# Mutations in a minibinder against the GH16 domain of a beta-glucanase

A phenylalanine on a beta strand stood out in the binding site on the GH16 domain of beta-glucanase from Fibrobacter succinogenes: two prolines and an alanine of the starting minibinder all rested against it. The 63-residue binder was altered one mutation at a time, and each variant was compared with the running best. All structures were computed, and every statement about binding is a prediction from a modeled interface score, not a measurement.

Target sequence: KDFSGAELYTLEEVQYGKFEARMKMAAASGTVSSMFLYQNGSEIADGRPWVEVDIEVLGKNPGSFQSNIITGKAGAQKTSEKHHAVSPAADQAFHTYGLEWTPNYVRWTVDGQEVRKTEGGQVSNLTGTQGLRFNLWSSESAAWVGQFDESKLPLFQFINWVKVYKYTPG

Starting binder sequence: MTPYRQVTGLPLPLSDASDSDPVRAAFRLALDRARRNGARLSRTDDGRVVIELDGLRLAARVI

Co-folded model of the target and the binder:
Amino acid sequence: KDFSGAELYTLEEVQYGKFEARMKMAAASGTVSSMFLYQNGSEIADGRPWVEVDIEVLGKNPGSFQSNIITGKAGAQKTSEKHHAVSPAADQAFHTYGLEWTPNYVRWTVDGQEVRKTEGGQVSNLTGTQGLRFNLWSSESAAWVGQFDESKLPLFQFINWVKVYKYTPG
Amino acid sequence: MTPYRQVTGLPLPLSDASDSDPVRAAFRLALDRARRNGARLSRTDDGRVVIELDGLRLAARVI
Repeated sequence: KDFSGAELYTLEEVQYGKFEARMKMAAASGTVSSMFLYQNGSEIADGRPWVEVDIEVLGKNPGSFQSNIITGKAGAQKTSEKHHAVSPAADQAFHTYGLEWTPNYVRWTVDGQEVRKTEGGQVSNLTGTQGLRFNLWSSESAAWVGQFDESKLPLFQFINWVKVYKYTPG
Repeated sequence: MTPYRQVTGLPLPLSDASDSDPVRAAFRLALDRARRNGARLSRTDDGRVVIELDGLRLAARVI
């Protein structure tokens, strides 16, 4: 049985910025709702850097989101996944999720409050540009995302609005 | 920072591939709302819908 997800993404990439979206995420075991920064082509195995910053909600646990910075290269990625509570749960209310990417730090916010800030380290390896992307998808990797519960379909990740702010060095 | 802003109310669906009608209807309603809010819509050769408002261009597709 085939399943079909969806994505939304900016056509342009920028270097640094603030990215916000007001969203209500999907909740079913086996699904992932996401908002992430990604450098197109990171997945190509030619030695180029992998450049990505994540907000992901696993549908099996919609009271939490995972943050991540992914660097390195295809086949040898470096990650730094962390988990953060969201209340009310990500599927029960709209929240404003934010990512700030600057030369010195990456910062994650929910409803205006900082939930994580990373300075140095992997941040210095986020080179070049990134675009803002959103995916809702399902996985059969039950260990990570849980057993896919197709009885919940159709599902929706709702994106009420998106804002992108350019970085202006001060 | 100078804001770019887009207000769409766009649902990203996940569905059984054989159950296209509610997904297509939800997507059409979201695109209609974006147009009413001033967005320009266009389509690429490979079938993606591009939504442009306030200098921000977003592409949407089913995967």

The interface was built mainly by strand pairing. The binder's first strand ran between target residues S4 to A6 and L155 to I159, a stretch that includes that phenylalanine, F156. Its fourth strand paired with target G5 to L11.

## L14P

Binder L14, in the first strand, sat in a largely hydrophobic pocket of target T31, L136, W137, S138, F148, L153 and L155, and made a backbone hydrogen bond with L155. The proline variant was probably inferior by the score and was set aside. The pose shifted, leaving P14 without steady contact. Proline lacks an amide hydrogen and fits strands poorly, which may have contributed.

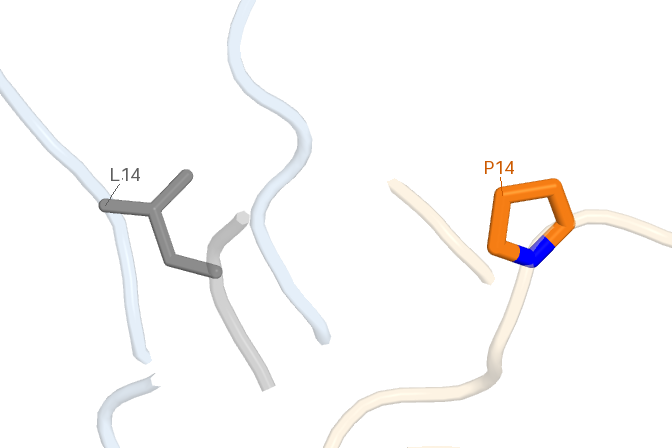
Close-up of L14P, with the old binder laid onto the new pose, the old side chain gray and the new one orange; target residues, blue in close-ups, are too distant to appear. In every panel, a dashed line is a polar contact in that particular model; the description keeps to bonds found in a majority of the models.

## I63Y

The binder's last residue, I63, lay against target G5, A6 and E7, its backbone hydrogen-bonded to S4 and G5. Tyrosine left predicted affinity about the same and was not retained. It kept those contacts, and the larger ring found no additional partner.

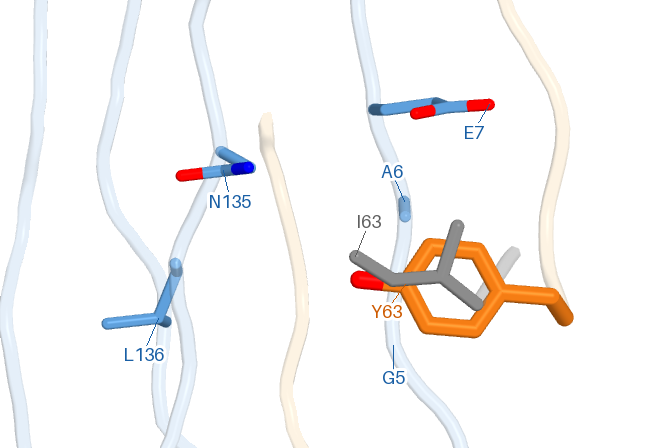
I63Y with target G5, A6, E7, N135 and L136.

## V62A

Binder V62, in the fourth strand, only grazed target S4, G5 and A6. Alanine was expected to enhance affinity slightly, and this variant became the running best. A62 was just as peripheral, but binder L12, R61 and I63 gained contacts with target L8, Y9 and N135, respectively. The smaller side chain may have let nearby residues settle closer.

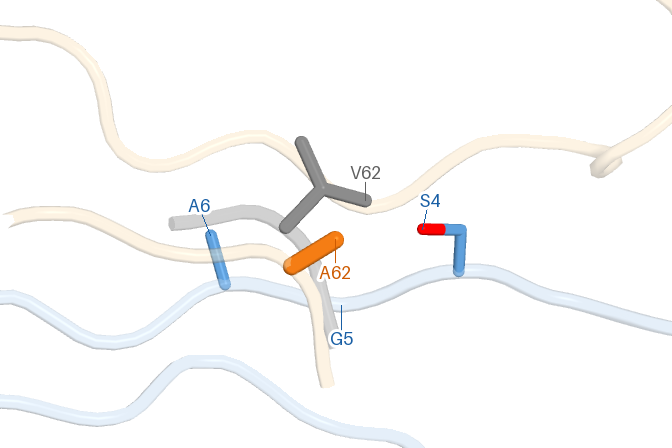
V62A beside target S4, G5 and A6.

## L14E

Glutamate replaced binder L14, which still occupied the pocket around target W137 and F148. The score was essentially unchanged, and leucine stayed. E14 held no steady contact and the pose moved, with binder M1 reaching target R22, N160 and W161. A charge is poorly suited to a hydrophobic pocket, and the contacts did not explain why vacating it carried no apparent cost.

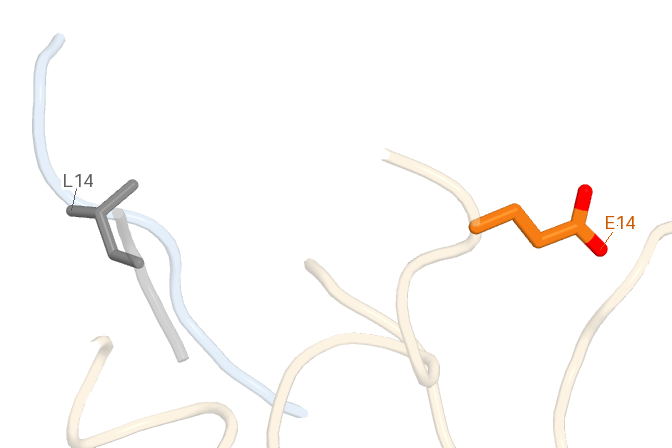
L14E with the old binder superimposed on the new pose and no target residue near enough to draw.

## A59V

In the fourth strand, binder A59 paired with the backbone of target Y9 and touched Y9 and L11. Valine was neither superior nor inferior by the score, so alanine remained. V59 had the same partners, while binder V50 lost its contact with target L11, suggesting that the added bulk brought no net gain in packing.

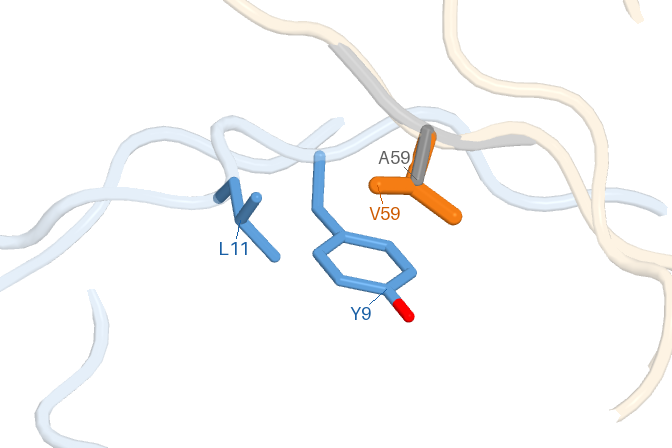
A59V with target Y9 and L11.

## P3Y

Binder P3, in the N-terminal loop, rested on target Y165. Mutation to tyrosine was expected to leave affinity much as it was, and it was not carried forward. Y3 reached target K163 as well as Y165, but added contact on a probably mobile tail may have counted for little.

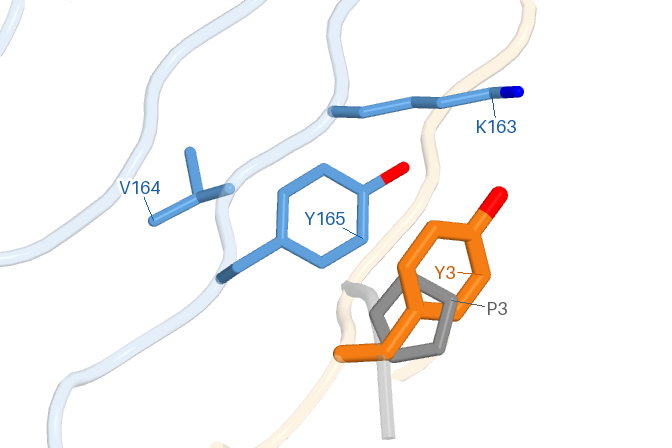
P3Y alongside target K163, V164 and Y165.

## I63V

Binder I63, now touching target N135 in addition to G5, A6 and E7, was shortened to valine. The variant scored about level with the running best, which stood. V63 lost N135 but kept the other contacts and the backbone bond to G5. As with tyrosine, side-chain size seemed unimportant at this terminus.

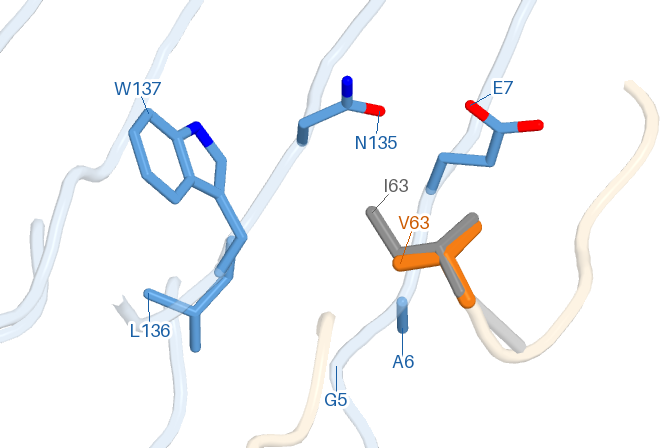
I63V among target G5 to E7 and N135 to W137.

## L10W

Binder L10, early in the first strand, leaned on target L8 and formed a backbone hydrogen bond with I159. Tryptophan proved superior by the score and joined V62A in the running best. W10 kept both interactions, and binder L12 picked up contact with target E7. The broad indole may have covered target L8 more fully, although the unchanged partners left the reason uncertain.

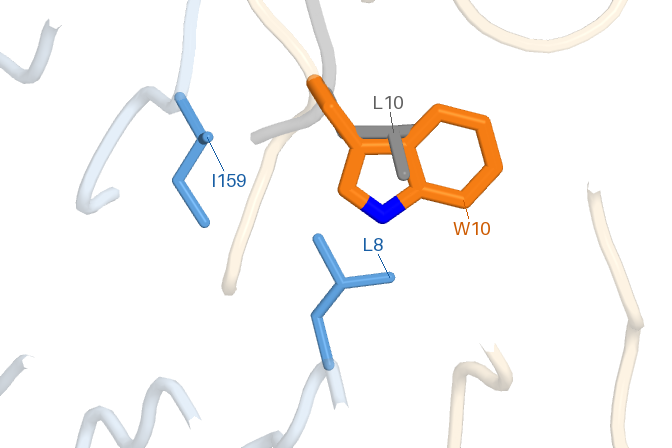
L10W with target L8 and I159.

## D19N

Binder D19 lay in a loop with no lasting contact with the target. Asparagine made no appreciable difference to predicted affinity and was not adopted. N19 also stayed clear of the target, so the charge here probably mattered little to the interface.

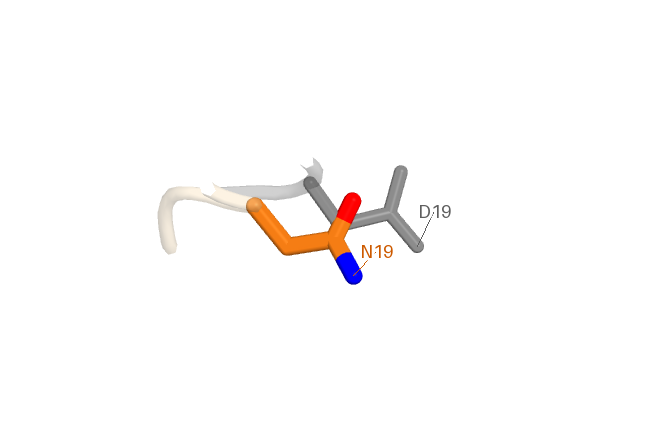
D19N, with no target residue within drawing distance.

## L12N

Binder L12, midway along the first strand, was surrounded by target A6, E7, L8, F134, N135, Q157 and I159, and paired with the backbone of Q157. Asparagine was expected to enhance affinity, and it entered the running best alongside V62A and L10W.

N12 kept the strand pairing and still lay against target A6, Q157 and I159. It also formed new hydrogen bonds to Q157 and to the backbones of A6 and F134. Enclosing a polar group is usually costly unless it finds partners. Here the amide probably satisfied polar groups on the target that leucine could only cover.

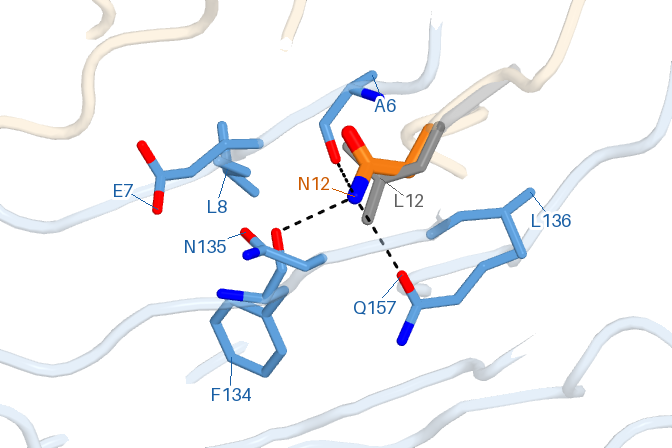
L12N amid target A6 to L8, F134 to L136 and Q157.

## V7K

In the binder's N-terminal loop, V7 brushed target I159 through V162. With lysine the score hardly moved, and valine was kept. K7 only skimmed target N160 and W161 and formed no salt bridge, so its charge apparently went unused.

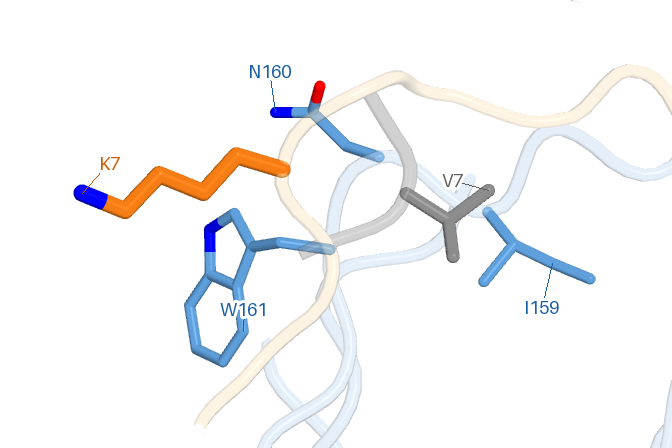
V7K near target I159, N160 and W161.

## P11H

Binder P11, in the first strand, nestled against target F156 and F158. Histidine was expected to reduce affinity and was discarded. H11 touched both phenylalanines, but hydrogen bonds from binder T8, G9 and N12 to the backbones of target N160, I159 and A6, respectively, disappeared. Proline's compact, nonpolar ring probably suited the aromatic surface and helped align its neighbors.

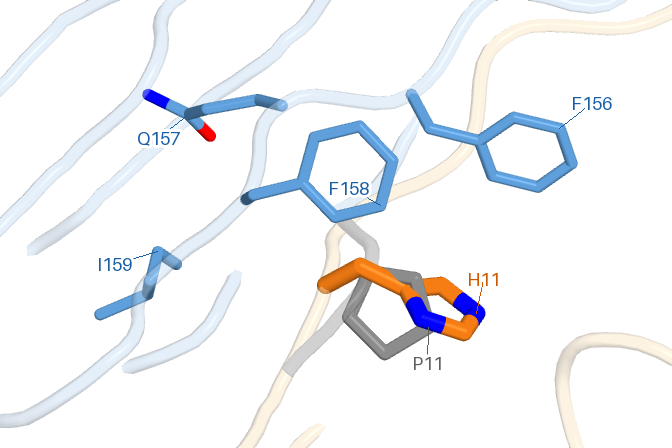
P11H with target F156, Q157, F158 and I159.

## D16F

Binder D16, in the loop after the first strand, touched target L153. The phenylalanine variant was far inferior by the score, and aspartate remained. In a shifted pose, F16 entered the pocket around target L136, W137 and F148 and bonded to the backbone of L155, the role previously held by binder L14. Binder T8, G9 and W10 lost their backbone bonds to the target. A second hydrophobic residue may have competed for the pocket and pulled the strand out of register.

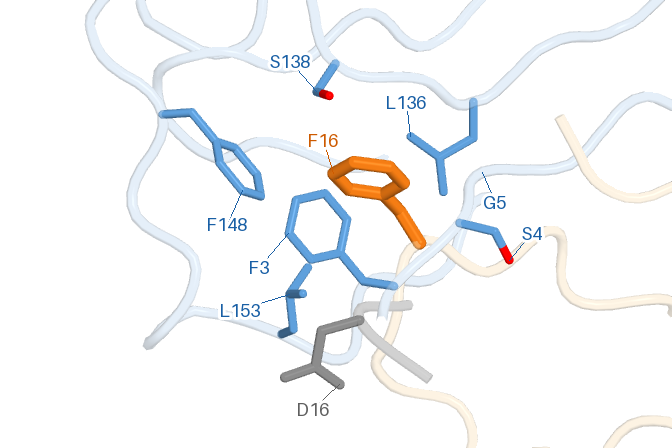
D16F, with the old binder laid onto the new pose, among target F3 to G5, L136, S138, F148 and L153.

## A62V

Binder A62, in faint contact with target S4, G5 and A6, was returned to valine. Predicted affinity was about equal, so the running best kept alanine. V62 made the same glancing contacts, which suggested that alanine's earlier advantage was marginal or depended on the surrounding sequence.

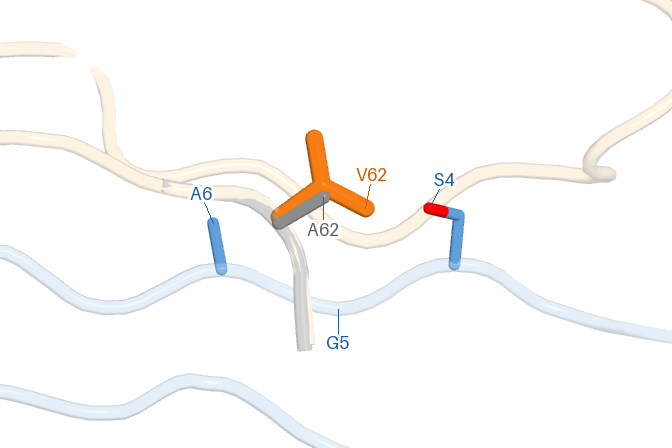
A62V next to target S4, G5 and A6.

## L14S

Serine replaced binder L14, then enclosed by target T31, L136, W137, F148, L153 and L155. The mutation was expected to reduce affinity sharply and was dropped. S14 had no stable contact, the pose changed, and binder T8 and G9 lost their backbone pairing with the target. All three replacements at position 14 left the pocket and moved the binder, implying that leucine anchored this pose. Since glutamate had scored level, the cost may have depended on how the rest of the binder resettled.

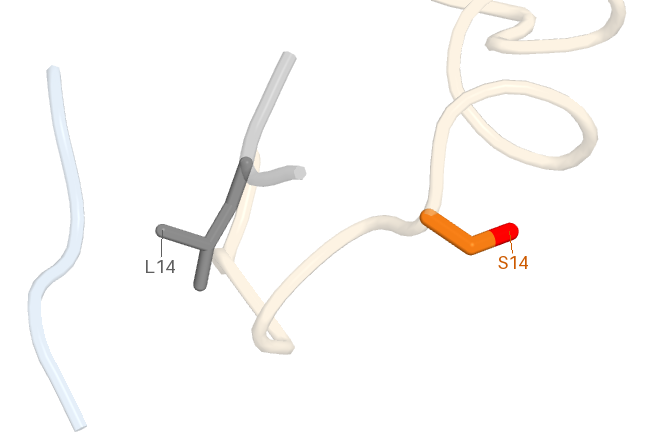
L14S with the old binder overlaid on the new pose and no target residue close enough to show.

## R57F

Binder R57, in the fourth strand, lay against target L11, paired with its backbone and formed a salt bridge with E12. By the score, phenylalanine was far inferior, and arginine stayed. The variant could not be placed reliably on the target, so its contacts could not be interpreted. Loss of the salt bridge was a plausible but unconfirmed cause.

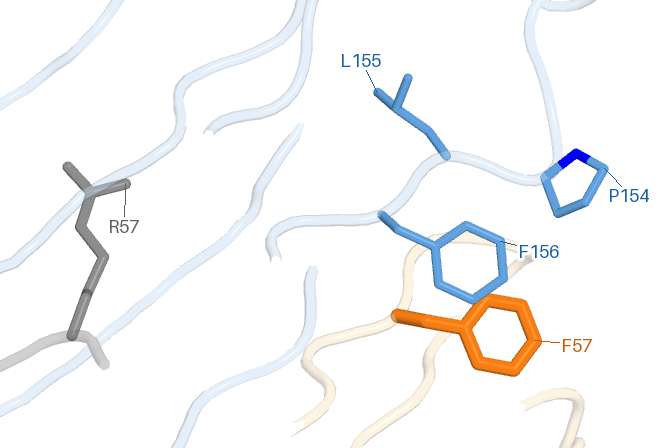
R57F, with the old binder laid onto the new pose, and target P154, L155 and F156.

## G9V

Binder G9 began the first strand, making backbone hydrogen bonds with target I159 and N160. Valine was expected neither to enhance nor to reduce affinity, and glycine was retained. V9 kept both bonds and added packing against N160, while binder T8 lost its bond to that residue, perhaps offsetting the gain.

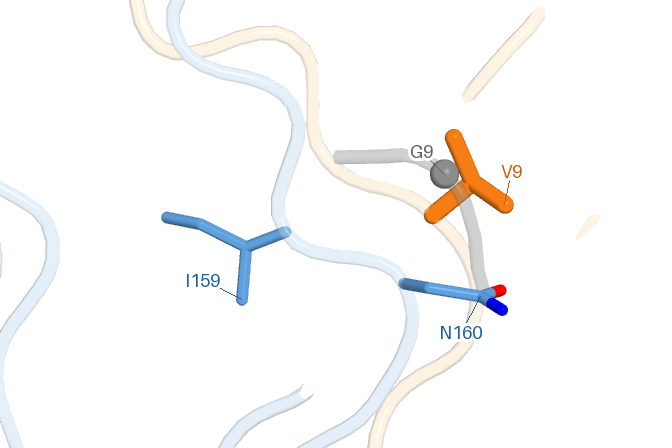
G9V with target I159 and N160.

## L10W, L12N and V62A together

The best design overall carried L10W, L12N and V62A. It was far superior to the starting binder by the score, although its interface was predicted with only moderate confidence.

Final binder sequence: MTPYRQVTGWPNPLSDASDSDPVRAAFRLALDRARRNGARLSRTDDGRVVIELDGLRLAARAI

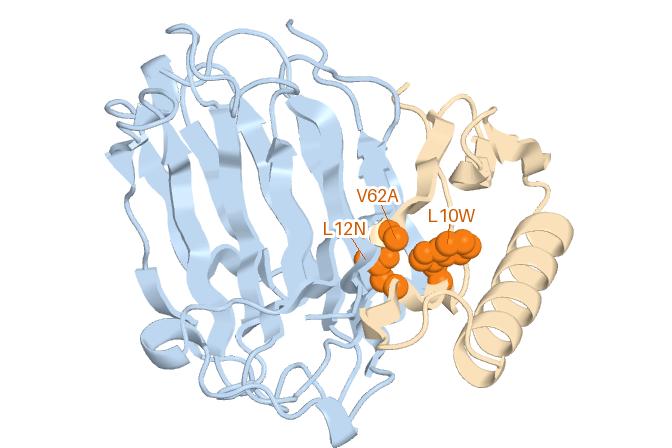
The whole final complex, with the target pale blue, the binder pale orange and the side chains that differ from the start as orange spheres.

The predictions favored a binder whose first and fourth strands paired with the target backbone and stayed in register. Along the first strand, they preferred a large aromatic at position 10 against target L8, proline at 11 against F156 and F158, a small amide at 12 bonding to A6, F134 and Q157, and leucine at 14 in the pocket around W137. On the fourth strand, they favored keeping arginine at 57, opposite target E12.

The mutations tried at binder positions 3, 7, 9, 19, 59 and 63 changed little, and alanine at 62 offered at most a slight predicted benefit. The predictions argued against histidine at 11, phenylalanine at 57, a bulky aromatic at 16 that could compete for the pocket, and serine or probably proline at 14, where even the tolerated glutamate displaced the modeled pose.